Q: What surface does this minibinder cover on its target, an Hpt domain-containing protein from unclassified Colwelliaceae?
Target: MIKNAKIDLTGFWEVFAGDTDTAAEVVNMFSDYAPILLDEIDVALENLNSEVMLLKIHQLKGTIAYLGFSDISHLIKSIEESIKERGLPSGANDYERLKEEITILEECLVKEVLKE
Starting binder: MTQYEFFAMIVQDLKNQADFLEKAVDNAGDAELDRRLKDVREAYAEASGTLPADPKEASPDDMRAVGELKKKMIVLMLKIELKLME

Predicted complex (target, then binder):
């Protein structure tokens, strides 16, 4: 069940400075990108492949960071560290929450930046 | 090194990395493109953590140019990330 989470777009708009054309291009690409990467992470988790899972989560962290979503990037870093220190089971629940946050983020960006 | 000199050095590194990546997009094989992308992502992350928010002697034009460079790099990075997922 998805909680009523608010996505703070302040960081995103600080990056794009009201350049709505560039922001729209980026949101379109992110909407294609995020589901693919999350599926790859899901597969790595199903295969219990922590090396590949960490590689893909690190990739997601970098993309989230350069889009200006520092809170989500911090959550991803926390998941990385948990898996490195205590193994895959310690990160699985937090990863499920991360997937929900990314889905909410994508929906918010589509509504706010693309206006549908 | 002055604060402005440090700022200018970081901006020049970002420009160089973006130029290399842009030239590689249509001409490099996937392995080289992936390597260039990783270099650019790392440079962007380092710059974002180290660039002074208000460097002395930076003009409004300098700051606008940095903003345009950052947006260009984000578009380029994400485009290539998608290409490599194909």
């Amino acid at each position: 069940m998805i909680k009523n989470a608010k996505i703070d777009l302040t960081g995103f708009w600080e990056v794009f400075a009201g350049d709505t054309d560039t922001a729209a291009e980026v949101v379109n690409m992110f909407s294609d990108y995020a589901p693919i990467l999350l599926d790859e992470i899901d597969v790595a988790l199903e295969n219990l492949n922590s090396e590949v899972m960490l590689l893909k989560i690190h990739q997601l962290k970098g993309t989230i960071a350069y889009l200006g979503f520092s809170d989500i990037s911090h959550l991803i870093k926390s998941i990385e560290e948990s898996i490195k220190e205590r193994g895959l089971p310690s990160g699985a629940n937090d990863y499920e929450r991360l997937k929900e946050e990314i889905t909410i983020l994508e929906e918010c960006l589509v509504k706010e930046v693309l206006k549908e | 090194m002055t604060q402005y000199e440090f700022f200018a050095m970081i901006v020049q590194d970002l420009k160089n990395q973006a130029d290399f990546l842009e030239k590689a997009v249509d001409n490099a094989g996937d392995a080289e493109l992936d390597r260039r992308l990783k270099d650019v992502r790392e440079a962007y992350a380092e710059a974002s953590g180290t660039l002074p928010a208000d460097p002395k002697e930076a003009s409004p034009d300098d700051m606008r140019a940095v903003g345009e460079l950052k947006k260009k790099m984000i578009v380029l990075m994400l485009k290539i990330e998608l290409k490599l997922m194909e």

A: It covers a largely helical patch of aromatic and aliphatic side chains, edged by acidic ones. All structures and binding effects here are computed, not measured.

Q: Does p.Leu82Tyr, in binder helix 3, weaken or strengthen the association?

A: It greatly weakens the predicted association. Leu82 rests against target Met29, Asp32 and Tyr33. Tyrosine keeps only Asp32 and reaches target Ile36, suggesting that the ring fits poorly in leucine's place.

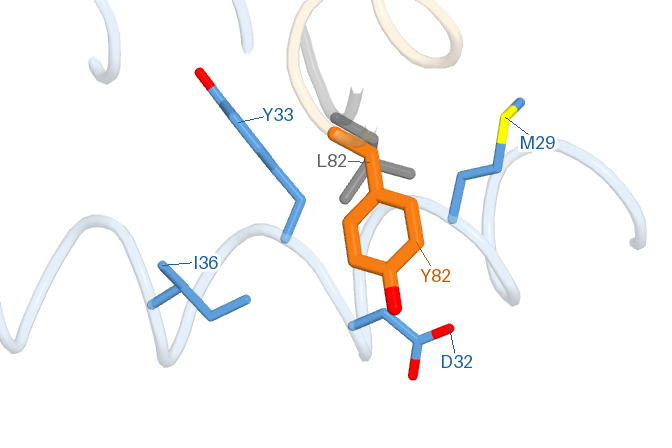
Binder p.Leu82Tyr, old side chain gray and new orange, with target Met29, Asp32, Tyr33 and Ile36 in blue. In every panel, a dashed line is a polar contact in that particular model; the text goes by what most predictions agree on, which may be fewer bonds.

Q: Does p.Arg41Lys + p.Lys79Arg bind less or more avidly than the parent sequence, the best design so far?

A: Less avidly, by prediction. In binder helix 2, Arg41 hydrogen-bonds to target Thr63 and the Gln59 backbone, whereas lysine finds no steady partner. Binder Arg79 gains fuller contact with target Met29. Neither mutation's effect is isolated.

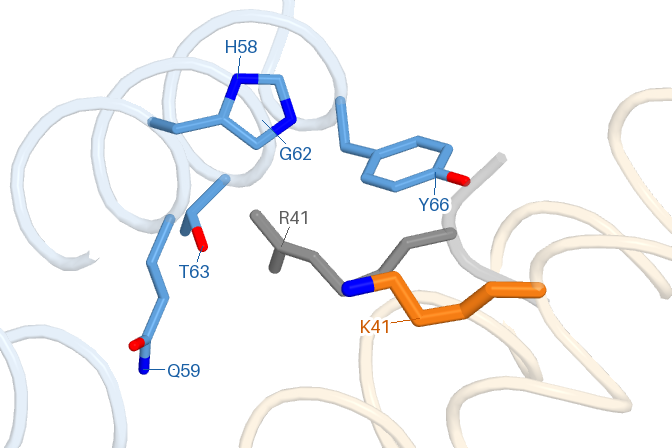
Binder p.Arg41Lys with target Gln59, Gly62 and Thr63.

Q: Would p.Leu78Ile + p.Glu81Arg tighten or loosen the grip?

A: Loosen it, as modelled. In binder helix 3, position 78 gives up target Val26, Phe30 and Tyr33 while gaining Thr63, and position 81 loses hydrogen bonds to target Thr63 and Tyr66. Either loss could matter.

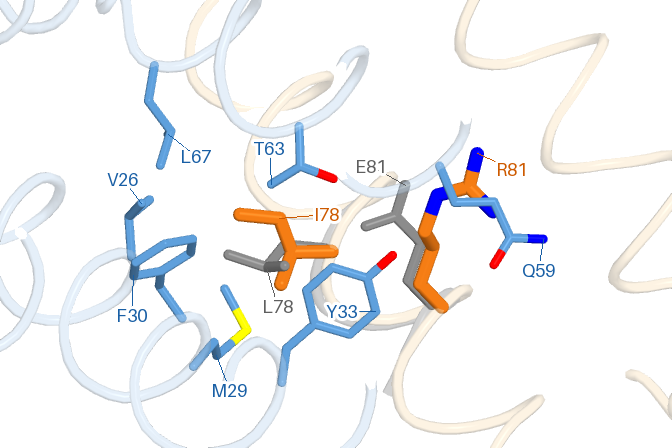
Binder p.Leu78Ile + p.Glu81Arg with target Val26, Phe30, Tyr33 and Thr63.

Q: Does p.Leu78Val damage binding?

A: It does; predicted binding suffers badly. Of target Val26, Met29, Phe30 and Tyr33, valine touches only Met29, probably being too short for this hydrophobic pocket. Binder Arg41 also loses its hydrogen bonds.

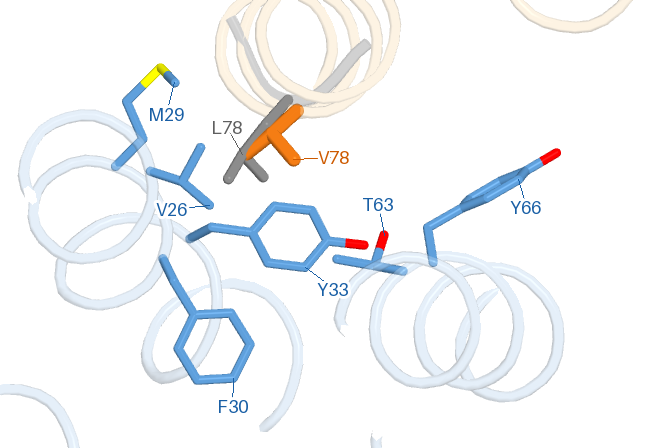
Binder p.Leu78Val with target Val26, Met29, Phe30 and Tyr33.

Q: With p.Phe7Trp + p.Glu57Gly, would the binder hold on more firmly?

A: Yes, more firmly in the prediction, and both mutations enter the parent sequence. Binder positions 7, in helix 1, and 57, in a loop, have no steady target contact before or after, so contacts don't explain the gain.

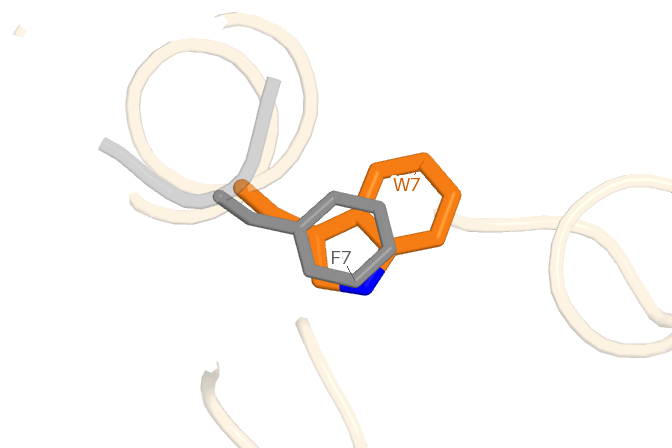
Binder p.Phe7Trp, with no target residue close enough to draw.

Q: Would you expect p.Arg36Leu to loosen the hold?

A: Yes, the modelled hold loosens. Neither side chain at this helix 2 position engages the target. Binder Arg41 loses its contacts, though the connection is unclear.

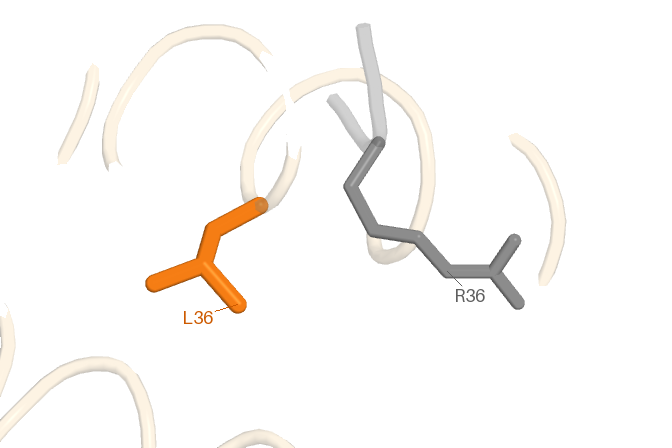
Binder p.Arg36Leu, with no target residue in drawing range.

Q: Does p.Asp13Ala + p.Lys71Asn weaken or strengthen the association?

A: It is predicted to weaken it. In binder helix 3, Asn71 still touches target Phe16 and Thr22 but lacks lysine's salt bridge to Asp19. That is a plausible cost, although binder position 13, without steady target contact, may contribute.

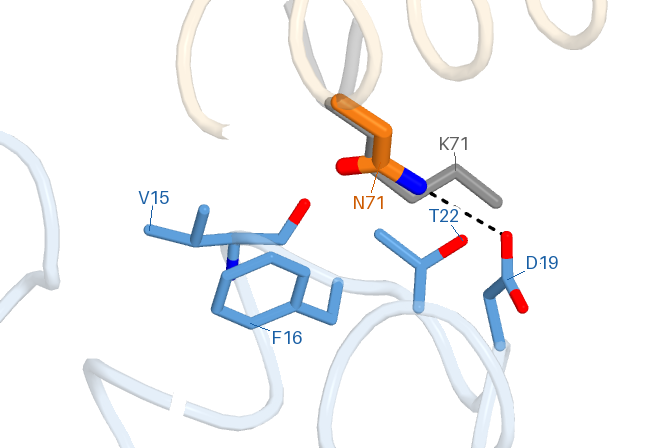
Binder p.Lys71Asn with target Phe16, Asp19 and Thr22.

Q: Does p.Lys23Ser bind less or more avidly than the parent sequence?

A: About equally, by prediction, and it is not kept. Neither residue at this helix 1 position has a steady target partner.

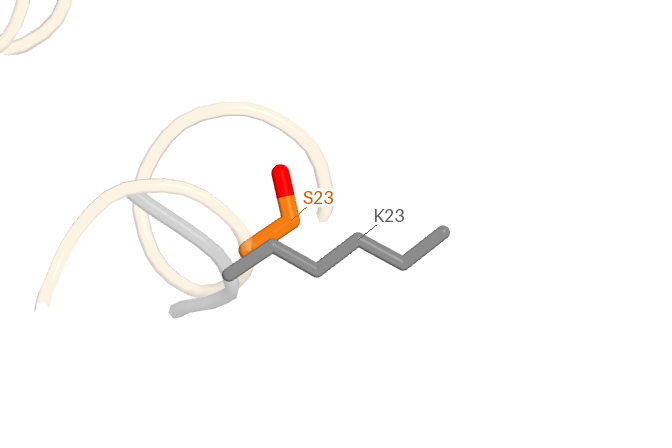
Binder p.Lys23Ser, with no target residue near enough to show.

Q: Would p.Leu82Glu tighten or loosen the grip?

A: Loosen it sharply, as computed. Leucine's packing disappears, and a negative charge sits near target Asp32, which probably repels it. Binder Leu78 also loses target Phe30 and Tyr33.

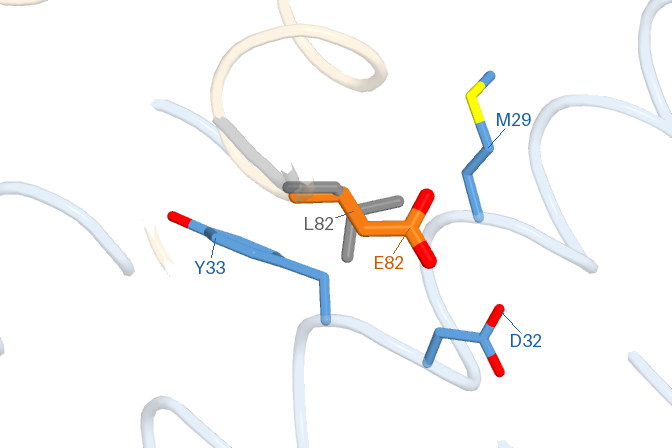
Binder p.Leu82Glu with target Met29, Asp32 and Tyr33.

Q: Does p.Ile74Gln + p.Met85Leu damage binding?

A: It does; modelled binding suffers greatly. In binder helix 3, Gln74 gains a hydrogen bond to the target's Tyr66 backbone but loses Val26, while binder Leu85 lacks methionine's contact with target Leu37. The new bond apparently cannot offset the losses.

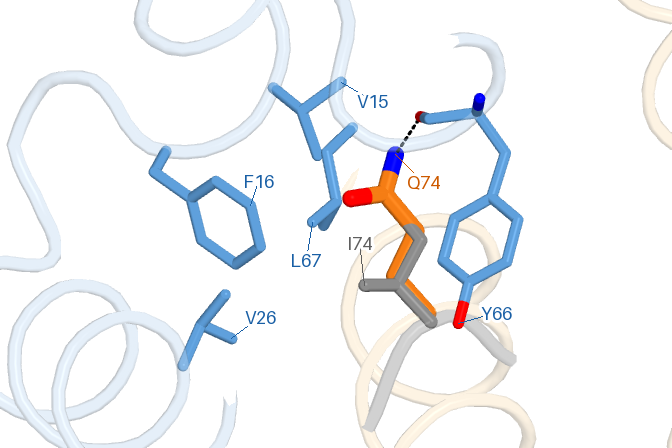
Binder p.Ile74Gln with target Phe16, Val26, Tyr66 and Leu67.

Q: With p.Arg41His + p.Tyr44Leu, would the binder hold on more firmly?

A: No, far less firmly in the prediction. Binder His41 trades hydrogen bonds with target Gln59 and Thr63 for one with Tyr66. Binder Leu44 still touches that tyrosine, but binder Glu81 stops bonding to it. This trial cannot separate the two mutations.

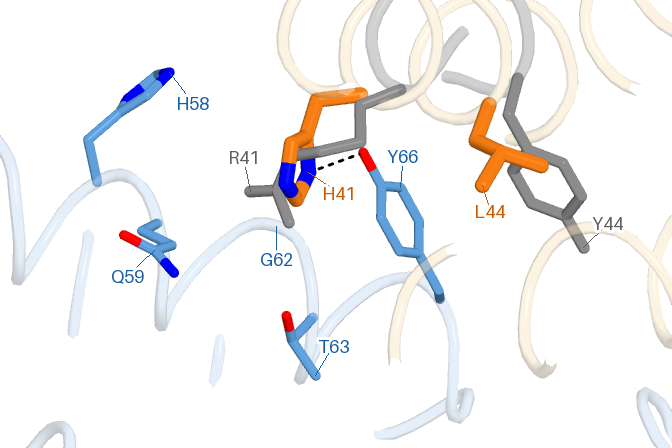
Binder p.Arg41His + p.Tyr44Leu with target Gln59, Thr63 and Tyr66.

Q: Would you expect p.Ile74Ser + p.Glu81Pro to loosen the hold?

A: Yes, the computed hold loosens greatly. Binder Ser74 bonds to the target's Tyr66 backbone but forfeits packing against Val26 and Tyr66. Binder Pro81 loses glutamate's hydrogen bonds to target Tyr33, Thr63 and Tyr66, and may also distort its own helix.

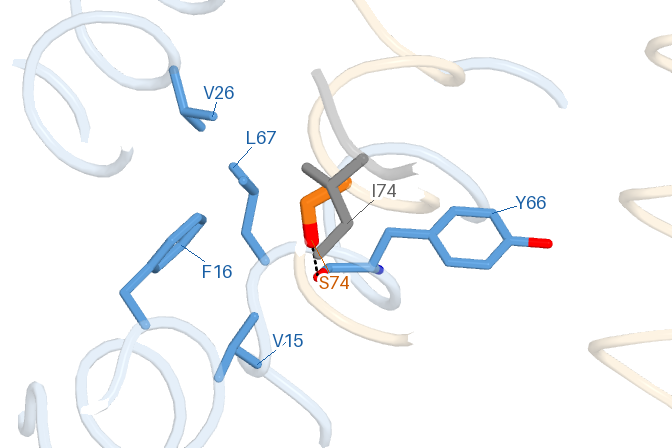
Binder p.Ile74Ser with target Phe16, Val26 and Tyr66.

Q: Does p.Tyr44Leu + p.Glu81Asn weaken or strengthen the association?

A: It weakens the predicted association. Binder Leu44 still meets target Tyr66. Binder Asn81 bonds to target Tyr33 but not Thr63 or Tyr66, perhaps because it is shorter than glutamate. Either mutation could be responsible.

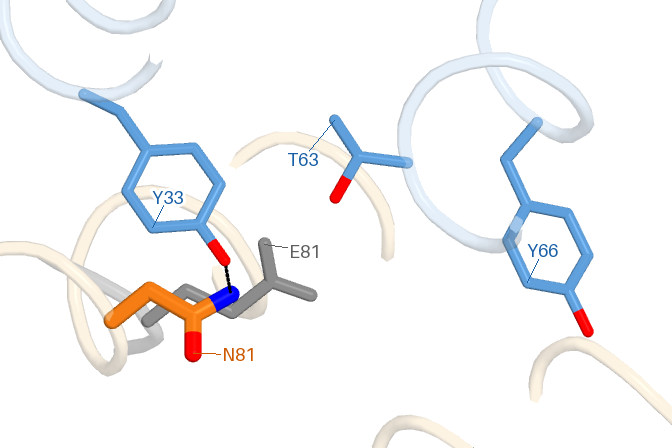
Binder p.Glu81Asn with target Tyr33, Thr63 and Tyr66.

Q: Does p.Thr50Ile bind less or more avidly than the parent sequence?

A: About equally, as modelled, so the parent sequence stands. This helix 2 position makes no lasting target contact either way.

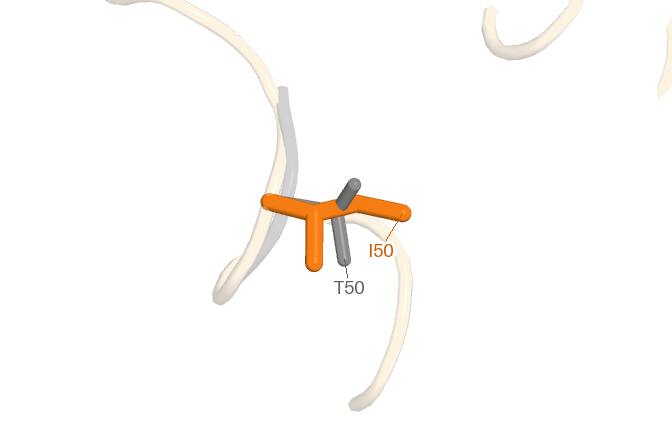
Binder p.Thr50Ile, with no target residue close enough to draw.

Q: Would p.Ile74Val + p.Leu78Asn tighten or loosen the grip?

A: Loosen it greatly, by prediction. Both binder positions lose target Val26, and position 78 also loses Phe30. Asparagine bonds to target Tyr33 and Tyr66, but a polar amide seems a poor replacement for hydrophobic bulk here.

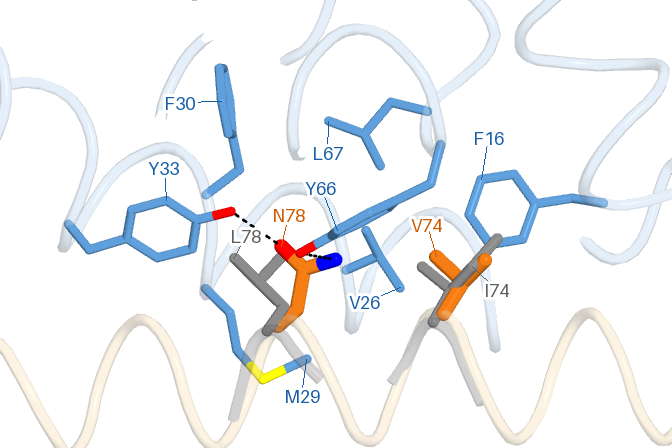
Binder p.Ile74Val + p.Leu78Asn with target Val26, Phe30, Tyr33 and Tyr66.

Q: Does p.Leu82Arg damage binding?

A: It does; predicted binding suffers, though less than with tyrosine or glutamate. Arginine keeps target Met29 and Tyr33 and forms a salt bridge with Asp32. Partly burying its charge may cost more than the bridge returns.

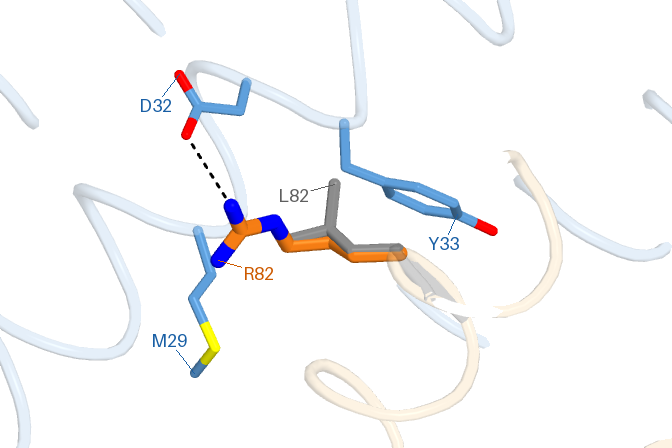
Binder p.Leu82Arg with target Met29, Asp32 and Tyr33.

Q: With p.Lys70Ile, would the binder hold on more firmly?

A: Yes, more firmly as modelled, and it joins the parent sequence. In binder helix 3, Lys70 has no steady target contact, and isoleucine only grazes target Val15. However, binder Phe6 now meets target Gly11, Glu14 and Gly68, while binder Arg41 disengages. The gain may therefore come from a shift in how the binder sits.

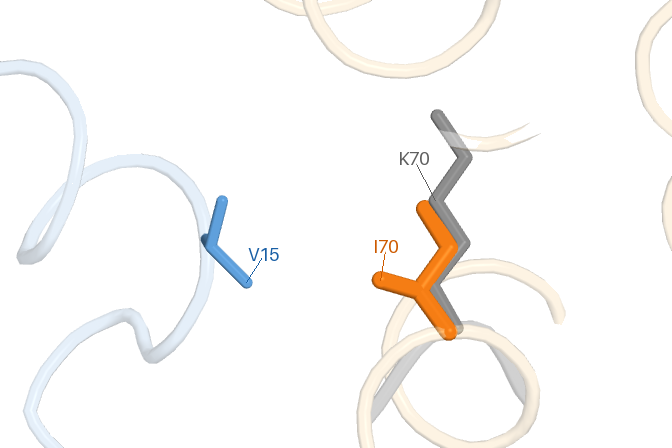
Binder p.Lys70Ile with target Val15.

Q: Which design is best overall?

A: The one carrying p.Phe7Trp + p.Glu57Gly + p.Lys70Ile, predicted to bind far better than the start, with a confidently modelled interface.
Its sequence: MTQYEFWAMIVQDLKNQADFLEKAVDNAGDAELDRRLKDVREAYAEASGTLPADPKGASPDDMRAVGELIKKMIVLMLKIELKLME

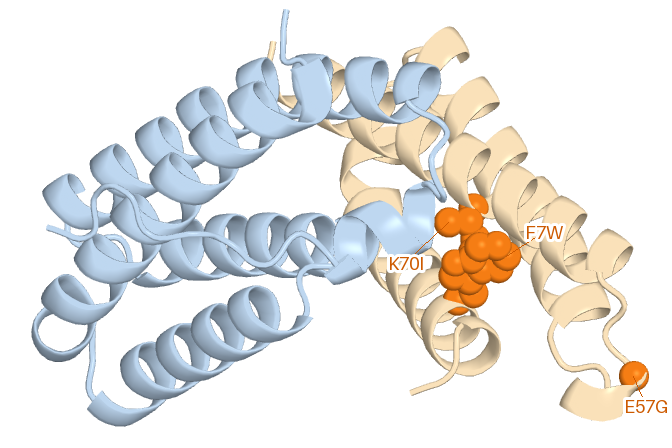
The final complex, target pale blue and binder pale orange, with side chains that differ from the start as orange spheres.

Q: What does this target want from a binder?

A: The predictions favor a hydrophobic face on binder helix 3: Ile74 against target Phe16, Val26 and Tyr66, Leu78 against target Val26 and Met29, and Leu82 against target Met29 and Tyr33. Single mutations support both leucines. Only paired mutations support binder Ile74, Met85 near target Leu37, Lys71 bridging to target Asp19, and Glu81 bonding to target hydroxyls.

In the final model, binder helix 1 also takes part: Phe6 and Phe20 pack against the target, Trp7 bonds to the target's Glu14 backbone, and binder Gln17 makes the hydrogen bonds that Arg41 makes at the start. That arginine's contacts thus appear replaceable.

The predictions disfavor shortening binder Leu78 or putting tyrosine or a charge at binder position 82, especially an acid beside target Asp32. They also suggest avoiding trades of hydrophobic packing for extra hydrogen bonds.